# Mutations at the interface of a nanobody and an SH3 domain-containing protein

The starting design is a 124-residue nanobody (VHH) modelled against an SH3 domain-containing protein from Candidatus Promineifilum, possibly just one domain of it. All structures and outcomes here are computed predictions, untested by experiment.

Target sequence: MTTWRAIKPWHVHYADPIRGAAGDRLALGRRDDEYPGWVWATAADGRAGWVPESWLNVEGESGVLLRGYTAAELPLEPGDVVRGELVESGWLWATHESGRDGWAPLDCLIAAHPPVEHP

Starting nanobody: QVQLVESGGGLVQAGGSLRLSCAASRRASSIYAMAWFRQAPGKEREFVAKIRSFPGMTTYGDSVKGRFTISRDNAEYLVYLQMDSLKPEDTAVYYCAATTDPYAGRDPSDYDYWGQGTQVTVSS

Modelled complex:
């Protein structure tokens, strides 16, 4: 299932986390002791956050993003529909129907059938 | 300087639920994790739960996993601990903690700021 519906609100906290486009180079820190496959990263503009290693081409103490990424959290209102399949530690990498990407907490979501699109 | 204030503790029957809150007096962008620890008489502080930022990922101590849920509310700089299916063994003083270290784990020494604690007592 790739479609989810929000059943609780989620308000965004810490409004300025790392973000970048494919090809951006990040300075890498340590790996997360609790969540294998996550690395602390800092962008050229000083923004920082956790990045999945599989989204990086790692080159020593730096890595190049393979795709667009943000550590930002996706704001949710009950009834919102999001799509996503990657779940990490209770968080879904999701796209809101408005086109915004971000991390959505599974505790606010329920799996749903995709909406039927009709003329 | 961050000040943390816990609330929501009390007396509850086994099998019951409580929700603890931790309010931060001022939110700085450099706080990367908040956590709950607990301490029963004669025991060391035990890690209960952590929520970190960017994104907000959660970690739970083995003894509470599946029963406790940590969450937060950006609008109030609040962190919550929902405690369900409470057992007499959960009786302790519960402490809220916060850190500027993005690598902070389950060790109390990883945390820079601490609340005064709130008592939770679970009767059998």
């Amino acid at each position: 299932m790739t479609t989810w519906r929000a059943i609780k609100p989620w308000h965004v906290h810490y409004a300025d986390p790392i973000r970048g486009a494919a090809g951006d180079r990040l300075a890498l820190g340590r790996r997360d002791d609790e969540y294998p496959g996550w690395v602390w990263a800092t962008a050229a503009d000083g923004r920082a956050g956790w990045v999945p290693e599989s989204w990086l081409n790692v080159e020593g103490e730096s890595g190049v993003l393979l795709r667009g990424y943000t550590a930002a959290e996706l704001p949710l209102e009950p009834g919102d529909v999001v799509r996503g399949e990657l779940v990490e530690s209770g968080w879904l990498w999701a796209t809101h129907e408005s086109g915004r990407d971000g991390w959505a907490p599974l505790d606010c979501l329920i799996a749903a059938h995709p909406p039927v699109e009709h003329p | 300087q961050v000040q943390l204030v816990e609330s929501g503790g009390g007396l509850v029957q086994a099998g019951g639920s409580l929700r603890l809150s931790c309010a931060a007096s001022r939110r700085a962008s450099s706080i990367y994790a908040m956590a709950w620890f607990r301490q029963a008489p004669g025991k060391e502080r035990e890690f209960v739960a952590k929520i970190r930022s960017f994104p907000g990922m959660t970690t739970y101590g083995d003894s509470v996993k599946g029963r406790f849920t940590i969450s937060r509310d950006n609008a109030e700089y609040l962190v919550y601990l929902q405690m369900d299916s409470l057992k007499p063994e959960d009786t302790a003083v519960y402490y809220c903690a916060a850190t500027t270290d993005p690598y902070a784990g389950r060790d109390p020494s990883d945390y820079d700021y601490w609340g005064q604690g709130t008592q939770v007592t679970v009767s059998s």

Residues are numbered sequentially along each chain, not by an antibody scheme. CDR2 lies across an aromatic surface that includes target Tyr35, Trp38, Trp50, Trp91 and Trp103, while binder Tyr32 (CDR1), Pro102 and Tyr103 (CDR3) gather around target Trp40. Framework residues rest against target His13. Binder Arg52, Arg72 and Arg106 form salt bridges with target Asp32, Glu73 and Glu34, respectively.

Each mutant is built on, and compared with, the running best.

## 1. T59I+R106Y

Binder Thr59 in CDR2 only grazes target Glu34 and Tyr35, while Arg106 in CDR3 pairs with Glu34. Predicted binding is greatly reduced, and the pair is dropped. No reliable pose emerges. Removing a positive charge beside Glu34 is a plausible cause, but this mutant cannot separate the two mutations.

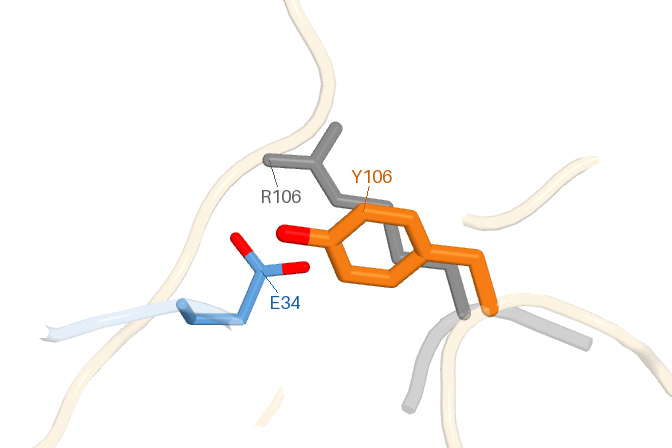
R106Y near target Glu34, with the mutant laid onto the earlier pose; in close-ups the old side chain is gray, the new one orange and target residues blue. In every panel, a dashed line is a polar contact in that particular model; the description keeps to bonds found in a majority of the models.

## 2. P102E

Binder Pro102 in CDR3 lies against target Trp40. The mutation is predicted to be harmless but brings no gain, so proline stays. Glutamate also packs against Trp40, perhaps through its methylene groups, leaving its charge toward solvent.

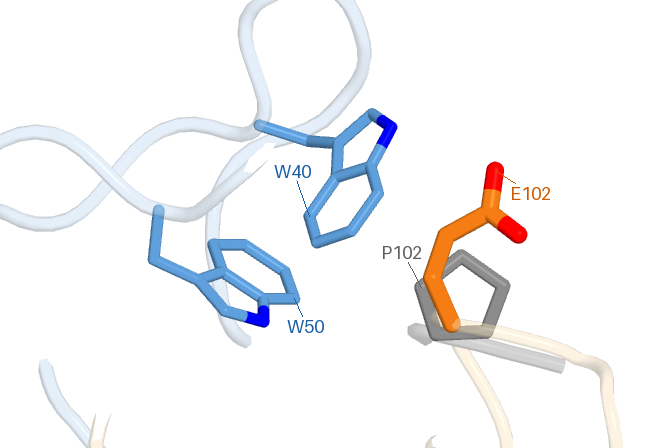
P102E with target Trp40 and Trp50.

## 3. G56F

The backbone of binder Gly56 in CDR2 hydrogen-bonds to target Glu73 and Trp91. Phenylalanine here is computed to be unfavorable and is not kept. The complex cannot be modelled with confidence. So close a backbone approach probably leaves little room for a ring, and the loop may need a conformation that suits glycine.

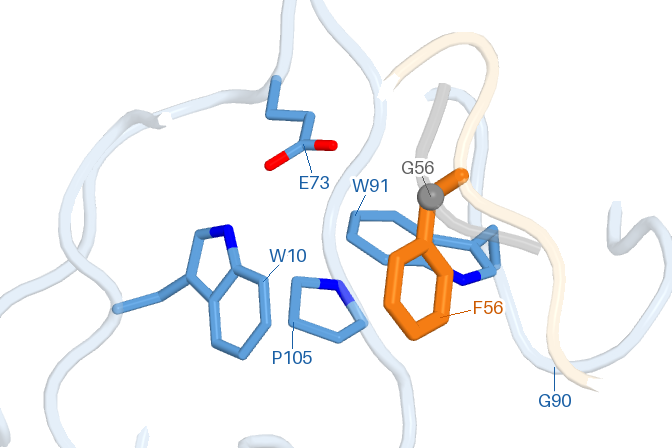
G56F near target Trp10, Glu73 and Trp91, with the mutant laid onto the earlier pose.

## 4. R106Y

Binder Arg106, the partner of target Glu34, now changes alone. This is expected to reduce affinity, and arginine is retained. The pose is again uncertain, consistent with tyrosine's inability to form the salt bridge. The penalty is smaller than in mutant 1, suggesting that T59I adds a cost there.

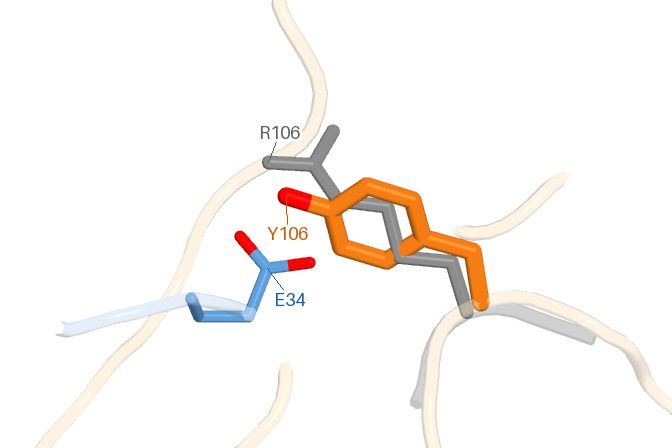
R106Y beside target Glu34, with the mutant superposed on the earlier pose.

## 5. R27F

Binder Arg27 in CDR1 has no persistent contact with the target. The mutation is predicted to be helpful, and this mutant becomes the running best. Phe27 makes no lasting contact in this model either, so the contacts leave the gain unexplained.

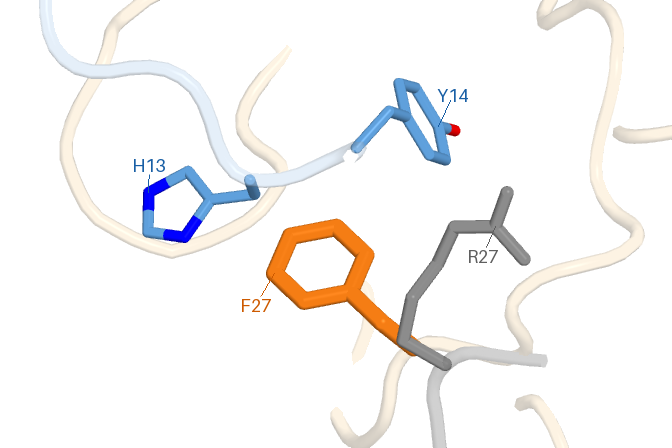
R27F with target His13 and Tyr14.

## 6. Y103F

Binder Tyr103 in CDR3 hydrogen-bonds to the backbone of target Arg30 and packs against Arg30, Trp40 and Trp50. Predicted binding is reduced, so the running best stands. Phenylalanine keeps the packing but lacks the hydroxyl for that bond. The backbone hydrogen bond between binder Phe54 and target Trp50 also disappears, so the cost may lie partly in how CDR2 sits.

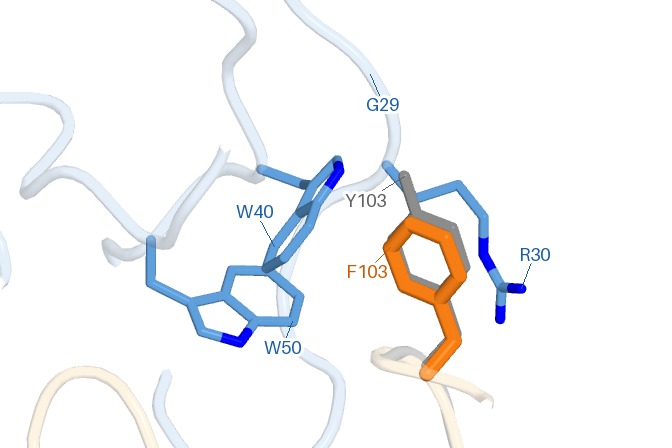
Y103F among target Arg30, Trp40 and Trp50.

## 7. R106F

Phenylalanine replaces binder Arg106, which forms the salt bridge with target Glu34. The change is computed to be strongly unfavorable and is discarded. No dependable pose is found. Like tyrosine, phenylalanine cannot balance the carboxylate, and its lack of any polar group may make it a poorer neighbor still.

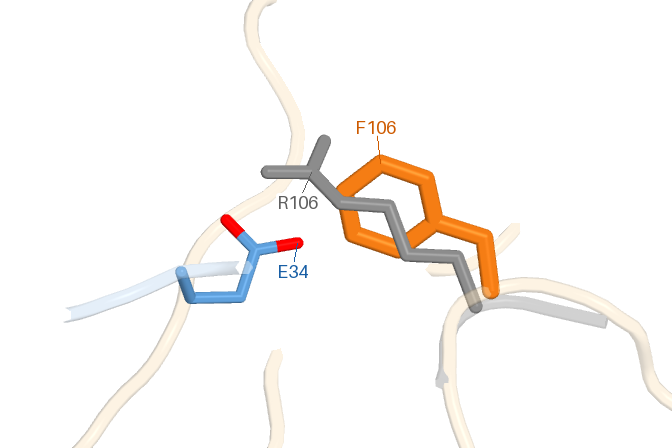
R106F near target Glu34, with the mutant laid onto the earlier pose.

## 8. Y32W

Binder Tyr32 in CDR1 rests on target Trp40. Tryptophan is predicted to be harmful, and tyrosine stays. The new ring still touches Trp40, but binder Phe54 loses its backbone hydrogen bond to target Trp50. The extra bulk may nudge the neighboring CDR2 out of position.

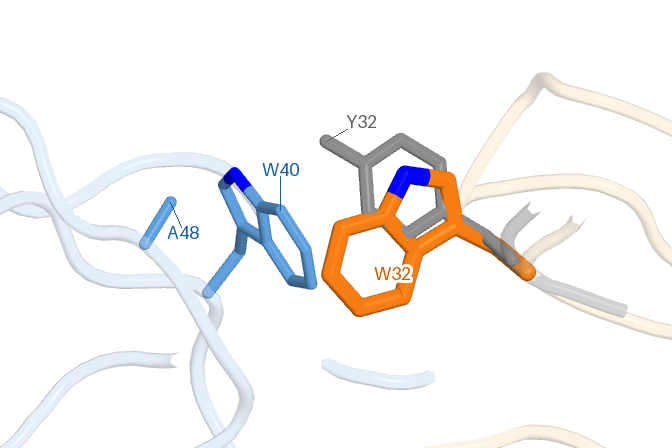
Y32W with target Trp40 and Ala48.

## 9. I31L+P55G

Binder Ile31 in CDR1 has no consistent target contact, whereas Pro55 in CDR2 packs against target Trp38 and Trp103. Together the mutations are expected to reduce affinity sharply, and neither is kept. The model yields no trustworthy pose. Glycine would give up nonpolar packing and loosen the loop, although I31L may share the blame.

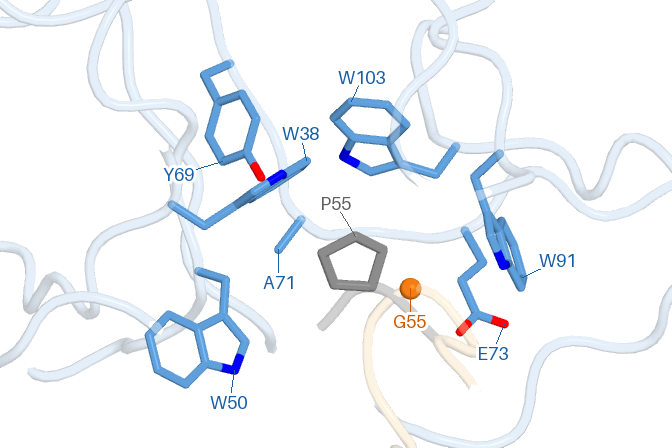
P55G among target residues including Trp38, Trp91 and Trp103.

## 10. P55H+M57S

In CDR2, binder Pro55 touches target Trp38 and Trp103, and Met57 touches Tyr35, Trp38 and Ser89. The combination is computed to be unfavorable and is set aside.

His55 keeps proline's partners and adds packing and a backbone hydrogen bond to target Trp91, but Ser57 reaches only Tyr35. The pose shifts: binder Lys50 pairs with target Asp32, and binder Arg52 and Phe54 gain packing on Tyr35 while losing their contacts with target Trp50. Phe54 also leaves target Pro17. Shortening residue 57 may remove a support, though neither mutation is tested alone.

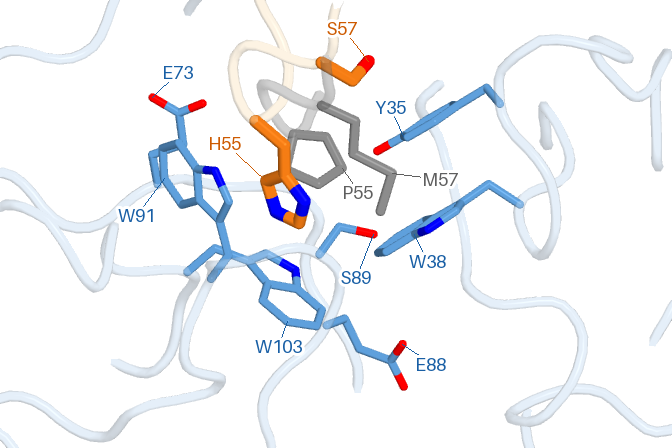
P55H+M57S with target residues including Tyr35, Trp38, Trp91 and Trp103.

## 11. S30D+P55L

Binder Ser30 in CDR1 makes no regular contact with the target, and Pro55 lies against target Trp38 and Trp103. Predicted binding is improved, and both mutations enter the running best.

Asp30 also stays clear of the target. Leu55 packs against target Trp38, Glu88, Trp91 and Trp103, and its backbone hydrogen-bonds to Trp91. Binder Phe54 trades its Pro17 contact and its backbone bond to Trp50 for packing on target Trp38, Trp50 and Trp103, while binder Gly56 loses its bond to target Glu73. Better nonpolar filling of the tryptophan cluster is a likely explanation, but a contribution from S30D cannot be excluded.

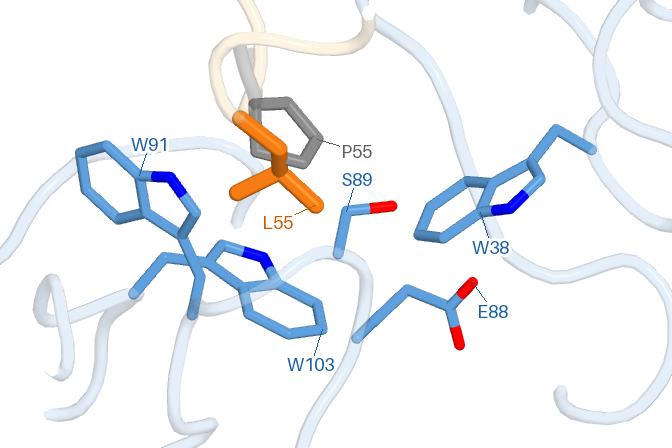
P55L with target Trp38, Glu88, Trp91 and Trp103, the old binder laid onto the new pose.

## 12. P102L

Leucine replaces binder Pro102, which sits against target Trp40. It is predicted to be very harmful, so proline remains. There is no confident structure to inspect. Since glutamate is tolerated in an earlier background, losing the proline ring is an unlikely sole cause; leucine's branched shape may fit poorly.

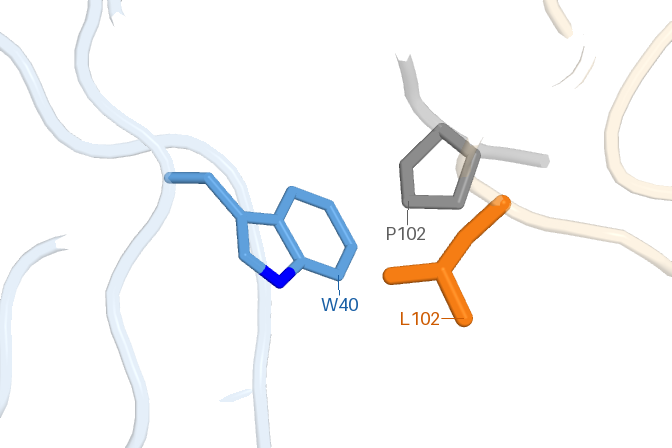
P102L beside target Trp40.

## 13. Y103F

This mutation returns in a background carrying S30D+P55L, where binder Tyr103 still bonds to the backbone of target Arg30 and packs against Arg30, Trp40 and Trp50. Here it is expected to enhance affinity, and it joins the running best.

Phe103 preserves the packing without the hydrogen bond. Binder Arg52 loses contact with target Trp50, and binder Phe54 with target Trp103. These losses do not explain a gain. One possible reason for the contrast with mutant 6 is that the Phe54 backbone bond lost there is already absent, so the rearranged interface may no longer depend on the hydroxyl.

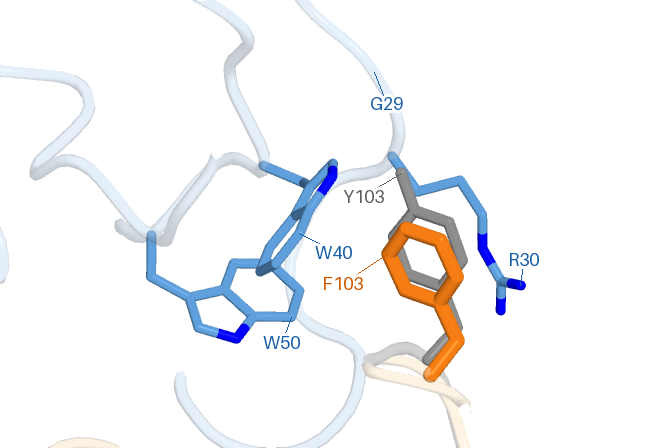
Y103F with target Gly29, Arg30, Trp40 and Trp50.

## 14. M57R

Binder Met57 in CDR2 lies along target Tyr35, Trp38 and Ser89. Arginine is computed to be favorable and is carried forward. It retains the packing on Tyr35 and Trp38, forms a salt bridge with Glu88 and hydrogen-bonds to Ser89, although binder Leu55 loses contact with Trp38. Its long stem probably stands in for methionine while its charged tip satisfies the polar rim, a reach that the serine of mutant 10 lacks.

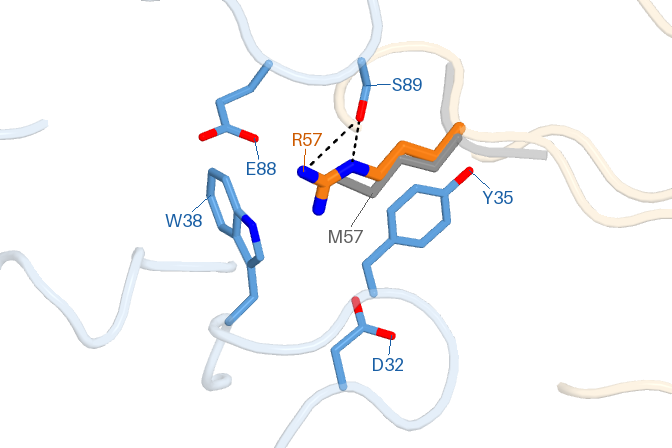
M57R with target Tyr35, Trp38, Glu88 and Ser89.

## 15. D112N

Binder Asp112 in CDR3 has no sustained contact with the target. Predicted binding is essentially unchanged, and aspartate is kept. Asn112 likewise stays off the target, so the charge here appears to matter little.

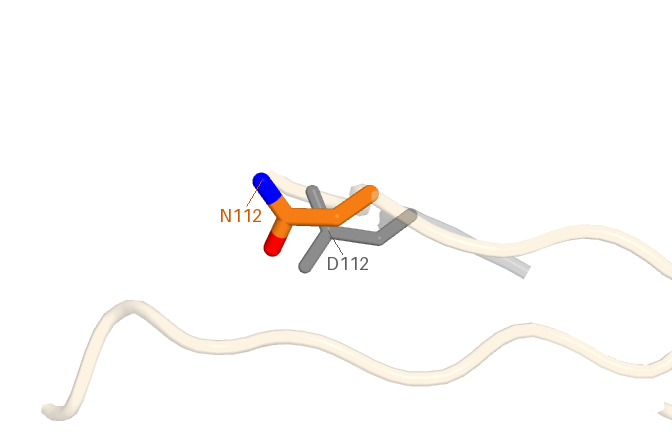
D112N, with no target residue close enough to be drawn.

## The best design and what the target favors

The overall best is mutant 14, carrying R27F+S30D+P55L+M57R+Y103F. Its interface is modelled with confidence, and its predicted binding is greatly improved over the start.

Final nanobody: QVQLVESGGGLVQAGGSLRLSCAASRFASDIYAMAWFRQAPGKEREFVAKIRSFLGRTTYGDSVKGRFTISRDNAEYLVYLQMDSLKPEDTAVYYCAATTDPFAGRDPSDYDYWGQGTQVTVSS

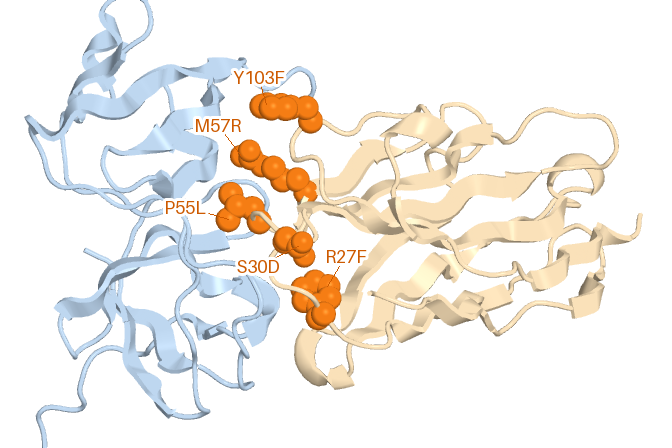
The final complex, with the target pale blue, the binder pale orange and side chains that differ from the start as orange spheres.

The predictions favor nonpolar side chains on the target's tryptophans. Binder Phe54 and Leu55 cover the cluster of Trp38, Trp50, Trp91 and Trp103, while binder Tyr32, Pro102 and Phe103 surround Trp40. Phenylalanine is preferred at 103 only in the later background. At the edge, binder Phe27 joins Tyr77 against target His13 in the final model.

The acidic rim favors long, positive side chains. Binder Arg57 pairs with target Glu88, Arg52 with Asp32 and Glu34, Lys50 with Glu34, and Arg72 with Glu73. Arginine is also preferred over aromatic residues at binder position 106, although its salt bridge is absent from the final model.

The predictions disfavor a ring in place of Gly56, tryptophan at 32 and leucine at 102. Small residues at 55 or 57 and isoleucine at 59 also look risky, though each is tested only alongside another mutation.